The target is an HPr family phosphocarrier protein from Bacillaceae.

Target sequence: MVKQTILLQGDYHHLKRISEIVREASKFQSEMTLYTSVFNKTINLKSILRLLSLPLQKGAEVTVVAMGTDEQEAITAVVNKL

Starting antibody Fv, with heavy and light chains each numbered sequentially: VH: QVQLQESGPGLVKPSETLSLTCTVSGFSGGPQLWHWVRQAPGKGLEWLGVIDSQGYTDYNTPFTSRLTISVDTSKNQFSLKLSSVTAADTAVYYCARLTTTYRVHWGQGTLVTVSS VL: EIVLTQSPDFQSVTPKEKVTITCRASQSVDDDLHWYQQKPDQSPKLLIKHATELDSGIPSRFSGSGSGTDFTLTINSLEAEDAATYYCQQWYNSPLTFGQGTKLEIK

Backbone model:
């Protein structure tokens, strides 16, 4: 399991941006989740609808978690999209 | 070529459950959204709800108590159940698919009539 | 929920004219506003995605503009086969709502 806390670089509350993130996360075997203390929720990064349900804004602090055989590659790739 | 086909009974009695299946052919992998949309005769398009590839759903507010959408990704099928129907639920029902690369595919639509 | 209001509801038009249809969102949808054409007894057909991008195979007489809350579909030099009902839809947030539709008829 690897995790990384970051500040979001953009707004992620519409389908266009969320589709890019989910497409990237879906390339990897690892389970991928995002935690935000603002809403106290853990979100499946491979679900368009779960990400769409949260109004994540630029500057919000989130923790990305990847767990699986390709976890390091997965977290690096997804964090770069966030 | 991705194709969507709605199937199910064309006539449903009031108070019963409307049940439809959308079958997707022409293989499609990856994350995507599966929508149900309906159109009453002579009226506009009404978005009913959606399910994603992870099984999460979202329903339009008027339908939250009556609508169930499910997906079987291993069979490339998704379904709609709308309970306690009335004549107001008479419509053409469409299934539609939206991919993460913004390709949109619509079924041909199937008329469901709610009548005694 | 994001409400989309189209204008006009109906327009009778002459071939070769320029036609403009508007869609107004109750809150910003950035560029996640999309346009469909629906002919009688047919499924909706995607014309424009992300406010301005023609979908594959759509004639160049169709164009879209706008961002935020105010959007426009334009048909330059209308053809007879363009008689249809046009819908906007937003992909910004769930529920993915449609406008009420704009029907175009040929005079």
């Amino acid at each position: 399991m690897v995790k990384q806390t970051i500040l979001l670089q953009g707004d992620y509350h519409h389908l266009k941006r969320i589709s890019e993130i989910v497409r990237e996360a879906s390339k990897f075997q690892s389970e991928m989740t995002l935690y935000t203390s603002v809403f106290n929720k853990t979100i499946n990064l491979k679900s368009i609808l779960r990400l769409l349900s949260l109004p994540l804004q630029k500057g919000a602090e989130v923790t990305v978690v990847a767990m699986g055989t390709d976890e390091q590659e997965a977290i690096t790739a997804v964090v770069n999209k966030l | 070529q991705v194709q969507l086909q709605e199937s199910g009974p064309g006539l449903v009695k009031p108070s019963e459950t409307l049940s439809l299946t959308c079958t997707v052919s022409g293989f499609s992998g990856g994350p995507q959204l599966w929508h149900w949309v309906r159109q009453a005769p002579g009226k506009g398009l009404e978005w009913l709800g959606v399910i994603d590839s992870q099984g999460y759903t979202d329903y339009n507010t008027p339908f939250t108590s009556r609508l169930t959408i499910s997906v079987d990704t291993s069979k490339n099928q998704f379904s709609l159940k709308l309970s306690s129907v009335t004549a107001a639920d008479t419509a053409v029902y469409y299934c539609a698919r939206l991919t993460t690369t913004y390709r949109v595919h619509w079924g041909q639509g199937t008329l469901v009539t709610v009548s005694s | 929920e994001i409400v989309l209001t189209q204008s006009p509801d109906f327009q009778s038009v002459t071939p070769k004219e320029k036609v403009t249809i508007t869609c107004r969102a109750s809150q910003s949808v950035d560029d996640d506003l999309h346009w469909y054409q629906q002919k009688p007894d047919q499924s909706p057909k995607l014309l424009i995605k992300h406010a301005t991008e023609l979908d594959s195979g759509i004639p160049s007489r169709f164009s879209g503009s706008g961002s935020g809350t105010d959007f426009t579909l334009t048909i330059n030099s209308l053809e007879a086969e363009d008689a249809a009902t046009y819908y906007c839809q937003q992909w910004y947030n769930s529920p993915l709502t449609f406008g009420q539709g704009t029907k175009l008829e040929i005079k």

All structures and binding changes here are computed predictions, not measurements.

## Variant 1: light Asp30

If you swap light Asp30 to Ser, what do you anticipate for binding?

Prediction: Essentially no change. Asp30 only grazes target His14, whereas Ser hydrogen-bonds to it. Meanwhile, light Tyr92 loses its hydrogen bond to target His13, so gain and loss may cancel. The starting design remains the parent, the design on which new swaps are made.

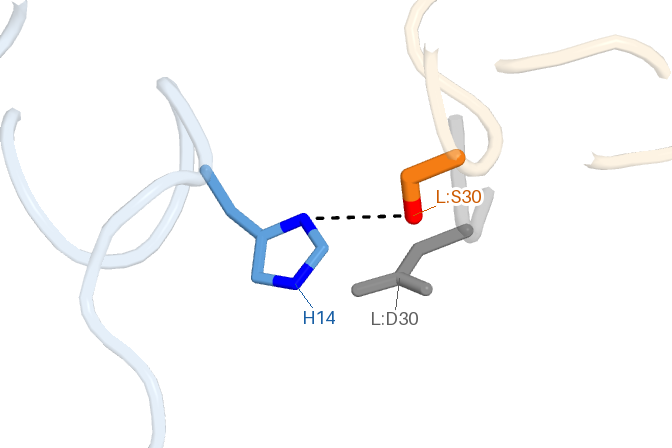
Light Asp30 to Ser beside target His14, with the old side chain gray, the new one orange and the target blue. Only one of the repeated predictions is pictured each time, with dashes for its possible hydrogen bonds; the description keeps to bonds found in a majority of the models.

## Variant 2: light Tyr92

True or false: light Tyr92 to Asp changes binding very little.

Prediction: False; binding improves greatly. Tyr92 hydrogen-bonds to target His13 and rests against His13 and His14, while Asp only brushes His13. Elsewhere, light Trp91 gains contact with target Leu49 and Leu52, and target Lys16 loses its salt bridge to light Asp31 and its contacts with heavy Tyr102. Removing the bulky ring may let the neighboring tryptophan settle onto the leucines. This variant becomes the parent.

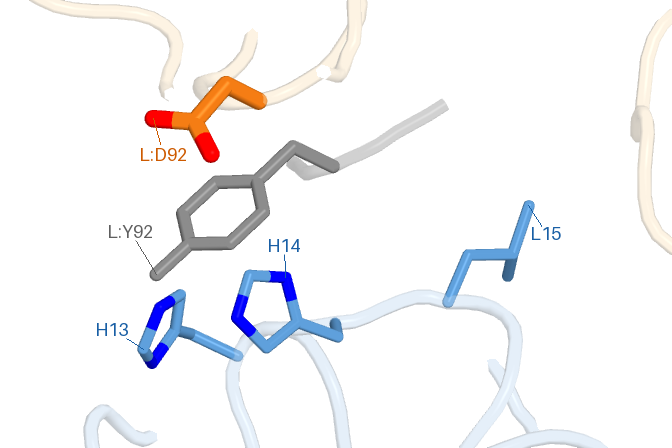
Light Tyr92 to Asp, with target His13, His14 and Leu15.

## Variant 3: light Trp91

What's light Trp91 to His likely to do to binding?

Prediction: Likely diminish it. Trp91 covers Leu15, Leu49 and Leu52 on the target's helices, but His only just reaches Leu15. A smaller, more polar ring probably suits this hydrophobic patch less well. Trp91 stays.

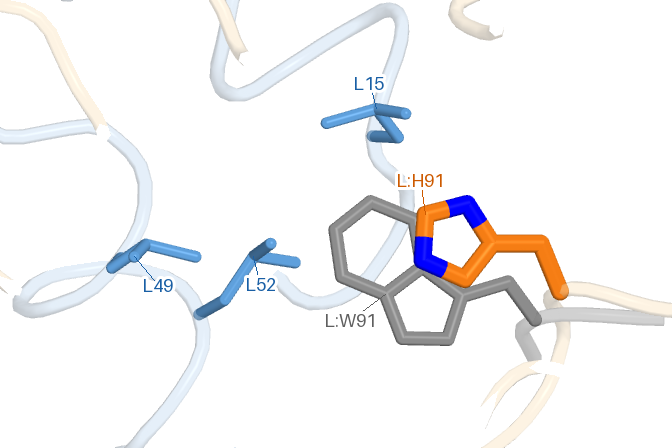
Light Trp91 to His, with target Leu15, Leu49 and Leu52.

## Variant 4: heavy Asp52 and Tyr56

What would you expect from heavy Asp52 to Gly together with heavy Tyr56 to Leu?

Prediction: A steep decline in binding. In the parent's CDR-H2, Asp52 hydrogen-bonds to target Ser47 and the backbone of Leu49, while Tyr56 lies against Ser47, Leu49 and Arg50. The variant cannot be placed reliably on the target, so its contacts are unknown. Neither swap can be blamed alone, and neither is kept.

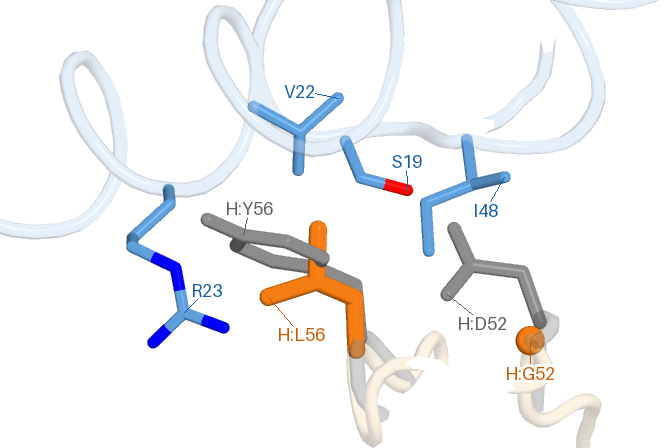
Heavy Asp52 to Gly and Tyr56 to Leu, with the parent overlaid on the new pose, near target Ser19, Val22, Arg23 and Ile48.

## Variant 5: heavy Gln54 and light Asp30

True or false: pairing heavy Gln54 to Asp with light Asp30 to Ser leaves binding much as it is.

Prediction: False; binding deteriorates sharply. Gln54 hydrogen-bonds to target Asn44 and sits against the loop residues Lys46 and Ser47, while Asp30 now leans on target His14. No trustworthy arrangement emerges for the variant. The light swap's earlier neutrality casts suspicion on the heavy one, although that was in a different parent. Both are dropped.

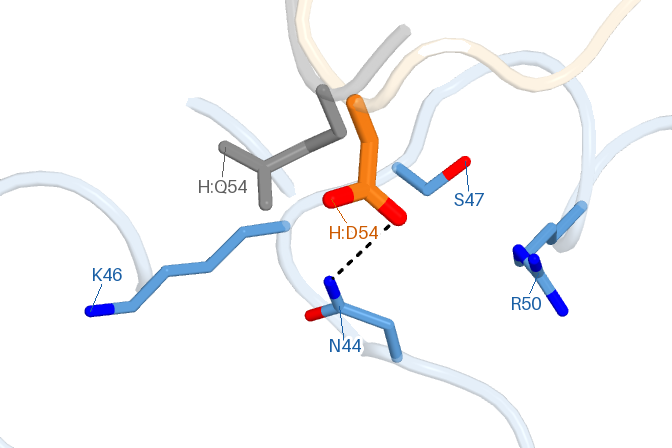
Heavy Gln54 to Asp, with target Asn44, Lys46, Ser47 and Arg50.

## Variant 6: heavy Gln54

What's heavy Gln54 to Asp likely to do by itself?

Prediction: Likely diminish binding severely. The binder's placement is again uncertain, and this swap alone is enough to do the damage. Asp might seem attractive near target Lys46, but it is shorter than Gln and lacks the amide's hydrogen-bond donor, so it may be unable to keep the link to target Asn44. Gln54 stays.

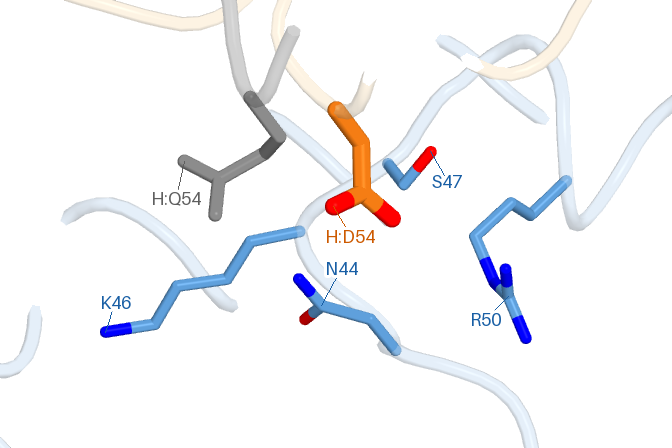
Heavy Gln54 to Asp alone, with target Asn44, Lys46, Ser47 and Arg50.

## Variant 7: heavy Leu33

If you try heavy Leu33 to Ala, how should binding respond?

Prediction: A large decline. Leu33, in CDR-H1, nestles among target Leu15, Ile48 and Leu49. Ala retains only a faint touch on Ile48, and heavy Asp52 stops packing against target Ser47. A methyl group seems too small to fill this hydrophobic space, and the parent is unchanged.

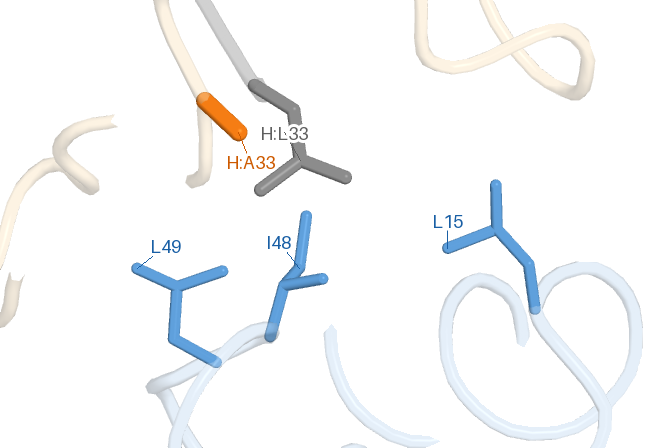
Heavy Leu33 to Ala, with target Leu15, Ile48 and Leu49.

## Variant 8: heavy Asp52

True or false: heavy Asp52 to Tyr makes little difference to binding.

Prediction: False; binding deteriorates greatly. Asp52's compact carboxylate suits the spot where the target's Ser47 loop enters a helix. A large ring probably cannot reproduce its hydrogen bonds, though the variant's pose is too uncertain to show this. Asp52 stays.

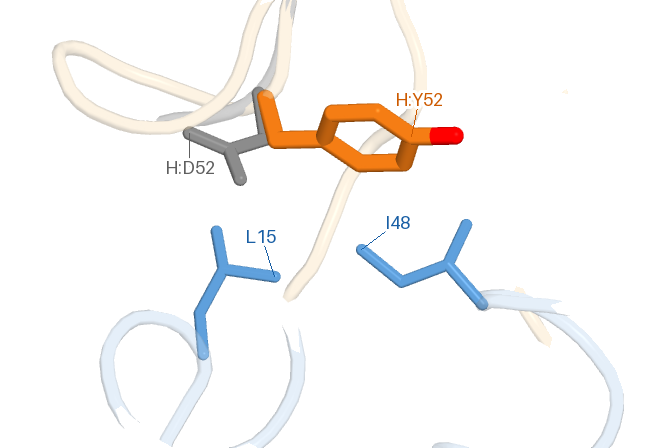
Heavy Asp52 to Tyr, with the parent overlaid on the new pose, near target Leu15 and Ile48.

## Variant 9: heavy Ile51 and Thr101

What are heavy Ile51 to Thr and heavy Thr101 to Met likely to do together?

Prediction: Likely weaken binding a great deal. Ile51 only skims target Leu49, and Thr101 lies at the fringe of target Lys16, Ser19 and Arg23. The variant has no dependable pose, and these marginal contacts do not explain the drop or single out either swap. Both are discarded.

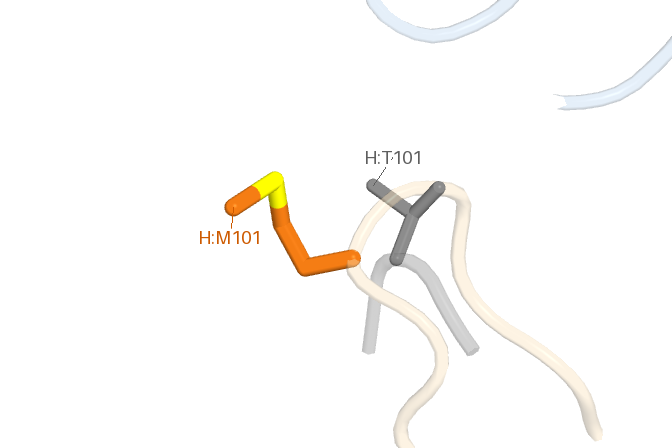
Heavy Thr101 to Met, with the parent overlaid on the new pose and no target residue close enough to draw.

## Variant 10: heavy Asp52

What outcome would you anticipate for heavy Asp52 to Phe?

Prediction: A large decline in binding. The complex is again poorly defined. The Phe side chain cannot hydrogen-bond to target Ser47 or the Leu49 backbone, and the results with Tyr and Phe suggest a need for a small polar group. The parent stands.

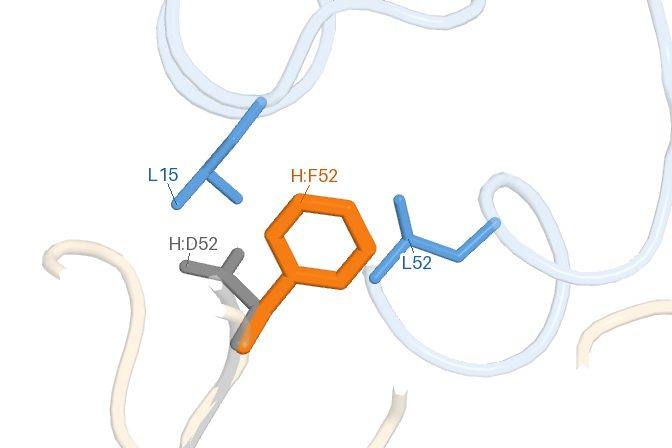
Heavy Asp52 to Phe, with the parent overlaid on the new pose, near target Leu15 and Leu52.

## Variant 11: heavy Gly29

True or false: heavy Gly29 to Pro hardly alters binding.

Prediction: False; binding improves. Neither residue touches the target consistently, so contacts do not explain the gain. Proline restricts the backbone and might steady CDR-H1, the loop that carries heavy Pro31 and Leu33. This variant becomes the parent.

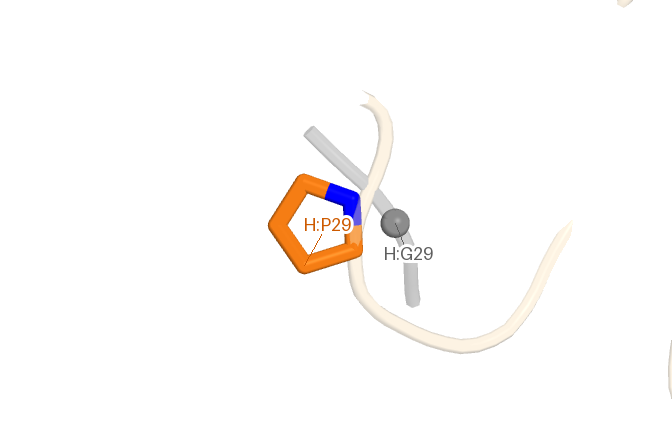
Heavy Gly29 to Pro, with no target residue close enough to draw.

## Variant 12: light Pro95

What's light Pro95 to Arg likely to do to binding?

Prediction: Likely nothing. This CDR-L3 position makes no lasting contact with the target as either Pro or Arg, which may be why it tolerates such different chemistry. The parent keeps Pro95.

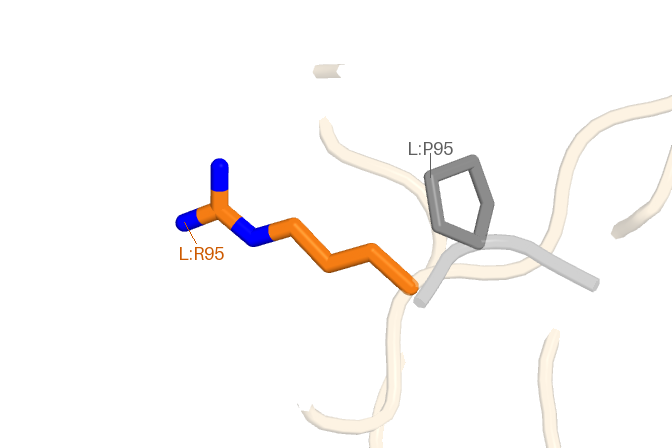
Light Pro95 to Arg, with no target residue near enough to show.

## Variant 13: heavy Thr100

If you swap heavy Thr100 to Leu, what do you expect?

Prediction: A decline in binding. Thr100, in CDR-H3, fits against target Ser19 and Arg23, and its backbone hydrogen-bonds to Arg23. Leu keeps Ser19 and reaches target Ile48 but lets go of Arg23. The added hydrophobic contact apparently fails to repay that loss, and Thr100 stays.

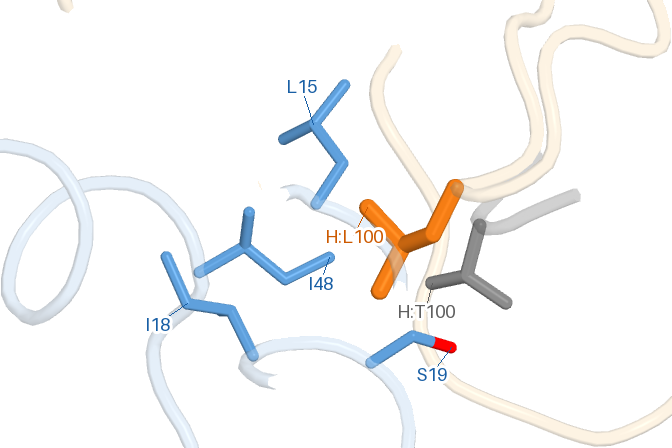
Heavy Thr100 to Leu, with the parent overlaid on the new pose, near target Leu15, Ile18, Ser19 and Ile48.

## Variant 14: heavy Ile51 and Thr100

True or false: heavy Ile51 to Leu plus heavy Thr100 to Glu has little effect on binding.

Prediction: False; binding deteriorates markedly. Heavy position 51 grazes target Leu49 either way. Glu100 still touches target Arg23 but, despite the opposite charges, forms no salt bridge, and it loses both the backbone hydrogen bond and the contact with target Ser19. This echoes the bond lost with Leu100, though either swap could contribute. Neither is kept.

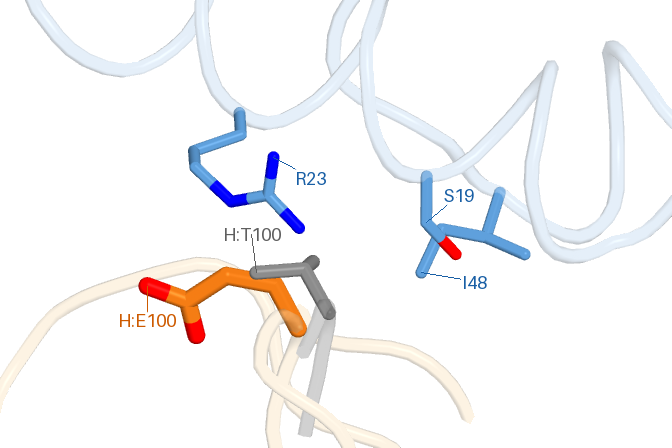
Heavy Thr100 to Glu, with target Ser19, Arg23 and Ile48.

## Variant 15: heavy Asp52

What's heavy Asp52 to Phe likely to do now that the parent carries heavy Pro29?

Prediction: Likely diminish binding greatly, as before. Asp52 still bonds to target Ser47 and the Leu49 backbone in this parent, and Phe again leaves the docking uncertain. Pro29 does not appear to compensate, so Asp52 remains.

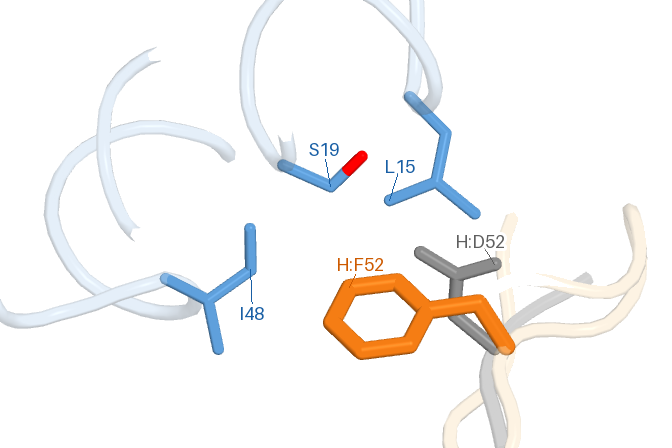
Heavy Asp52 to Phe, with the parent overlaid on the new pose, near target Leu15, Ser19 and Ile48.

## Variant 16: heavy Leu33

What would you anticipate from heavy Leu33 to Trp?

Prediction: A steep decline in binding. Trp meets target Ile48 and Leu49 just as Leu does in this parent, but heavy Asp52 loses its packing against target Ser47, as it does with Ala33. Since both smaller and larger side chains fare badly, exact fit seems to matter. Leu33 stays.

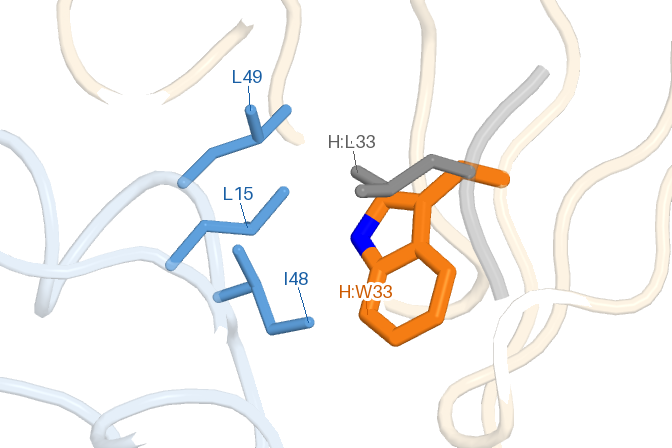
Heavy Leu33 to Trp, with target Leu15, Ile48 and Leu49.

## Variant 17: heavy Tyr102 and light Pro95

True or false: heavy Tyr102 to Leu with light Pro95 to Arg changes binding very little.

Prediction: False; binding improves. Tyr102 contacts target Leu15, whereas Leu reaches both Leu15 and Lys16. Light position 95 still makes no steady contact. Light Asp92 gains packing against target His14 and a backbone-to-backbone hydrogen bond with Leu15, while light Asp30 loses a hydrogen bond to His14 and light Trp91 leaves target Leu49 and Leu52.

Arg95 alone is neutral in the same parent, so Leu102 is the likelier cause, perhaps by letting CDR-L3 settle differently. A joint effect remains possible. Both swaps pass into the new parent.

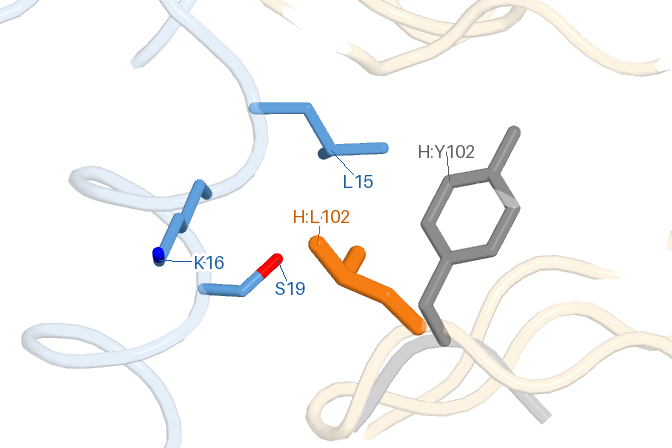
Heavy Tyr102 to Leu, with target Leu15, Lys16 and Ser19.

## Variant 18: heavy Thr101

What's heavy Thr101 to Glu likely to do to binding?

Prediction: Likely nothing. Thr101 rests against target Arg23, while Glu only brushes it and forms no salt bridge. This contact seems to contribute little, and the parent is retained.

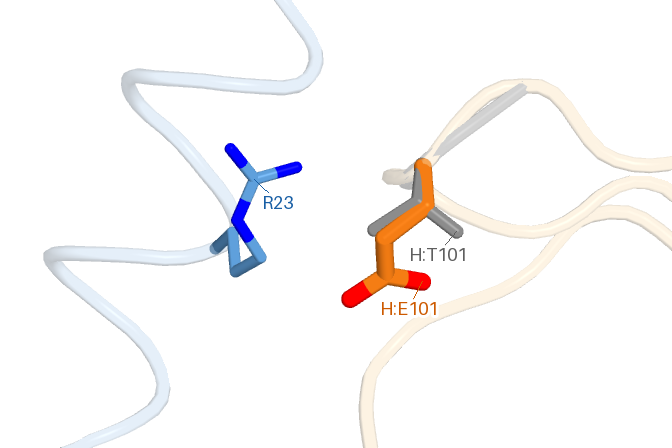
Heavy Thr101 to Glu, with target Arg23.

## Which design is best overall?

Variant 17 is best, with a confidently modelled interface and far better predicted binding than the start. It carries heavy Gly29 to Pro, heavy Tyr102 to Leu, light Tyr92 to Asp and light Pro95 to Arg.

Its sequence: VH: QVQLQESGPGLVKPSETLSLTCTVSGFSPGPQLWHWVRQAPGKGLEWLGVIDSQGYTDYNTPFTSRLTISVDTSKNQFSLKLSSVTAADTAVYYCARLTTTLRVHWGQGTLVTVSS VL: EIVLTQSPDFQSVTPKEKVTITCRASQSVDDDLHWYQQKPDQSPKLLIKHATELDSGIPSRFSGSGSGTDFTLTINSLEAEDAATYYCQQWDNSRLTFGQGTKLEIK

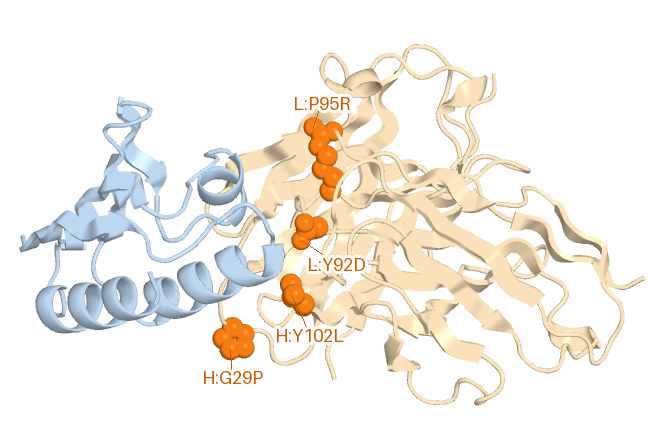
The final complex, with the target pale blue, the binder pale orange and side chains that differ from the start as orange spheres.

## What does this target want from a binder?

The predictions favor well-fitted hydrophobic side chains over target Leu15, Ile48 and Leu49: a medium-sized Leu at heavy 33, a broad Trp at light 91 and probably Leu at heavy 102. Beside that patch, they favor precise polar contacts, with heavy Asp52 at target Ser47 and the Leu49 backbone, heavy Gln54 reaching target Asn44, and heavy Thr100 offering its backbone to target Arg23. They also prefer compact Asp over Tyr at light 92, and Pro over Gly at heavy 29.

They disfavor aromatic rings at heavy 52, much smaller or larger residues at heavy 33, His at light 91, Asp at heavy 54 and swaps that cost heavy 100 its backbone hydrogen bond. Simply placing an acidic side chain near target Lys46 or Arg23 brings no predicted benefit.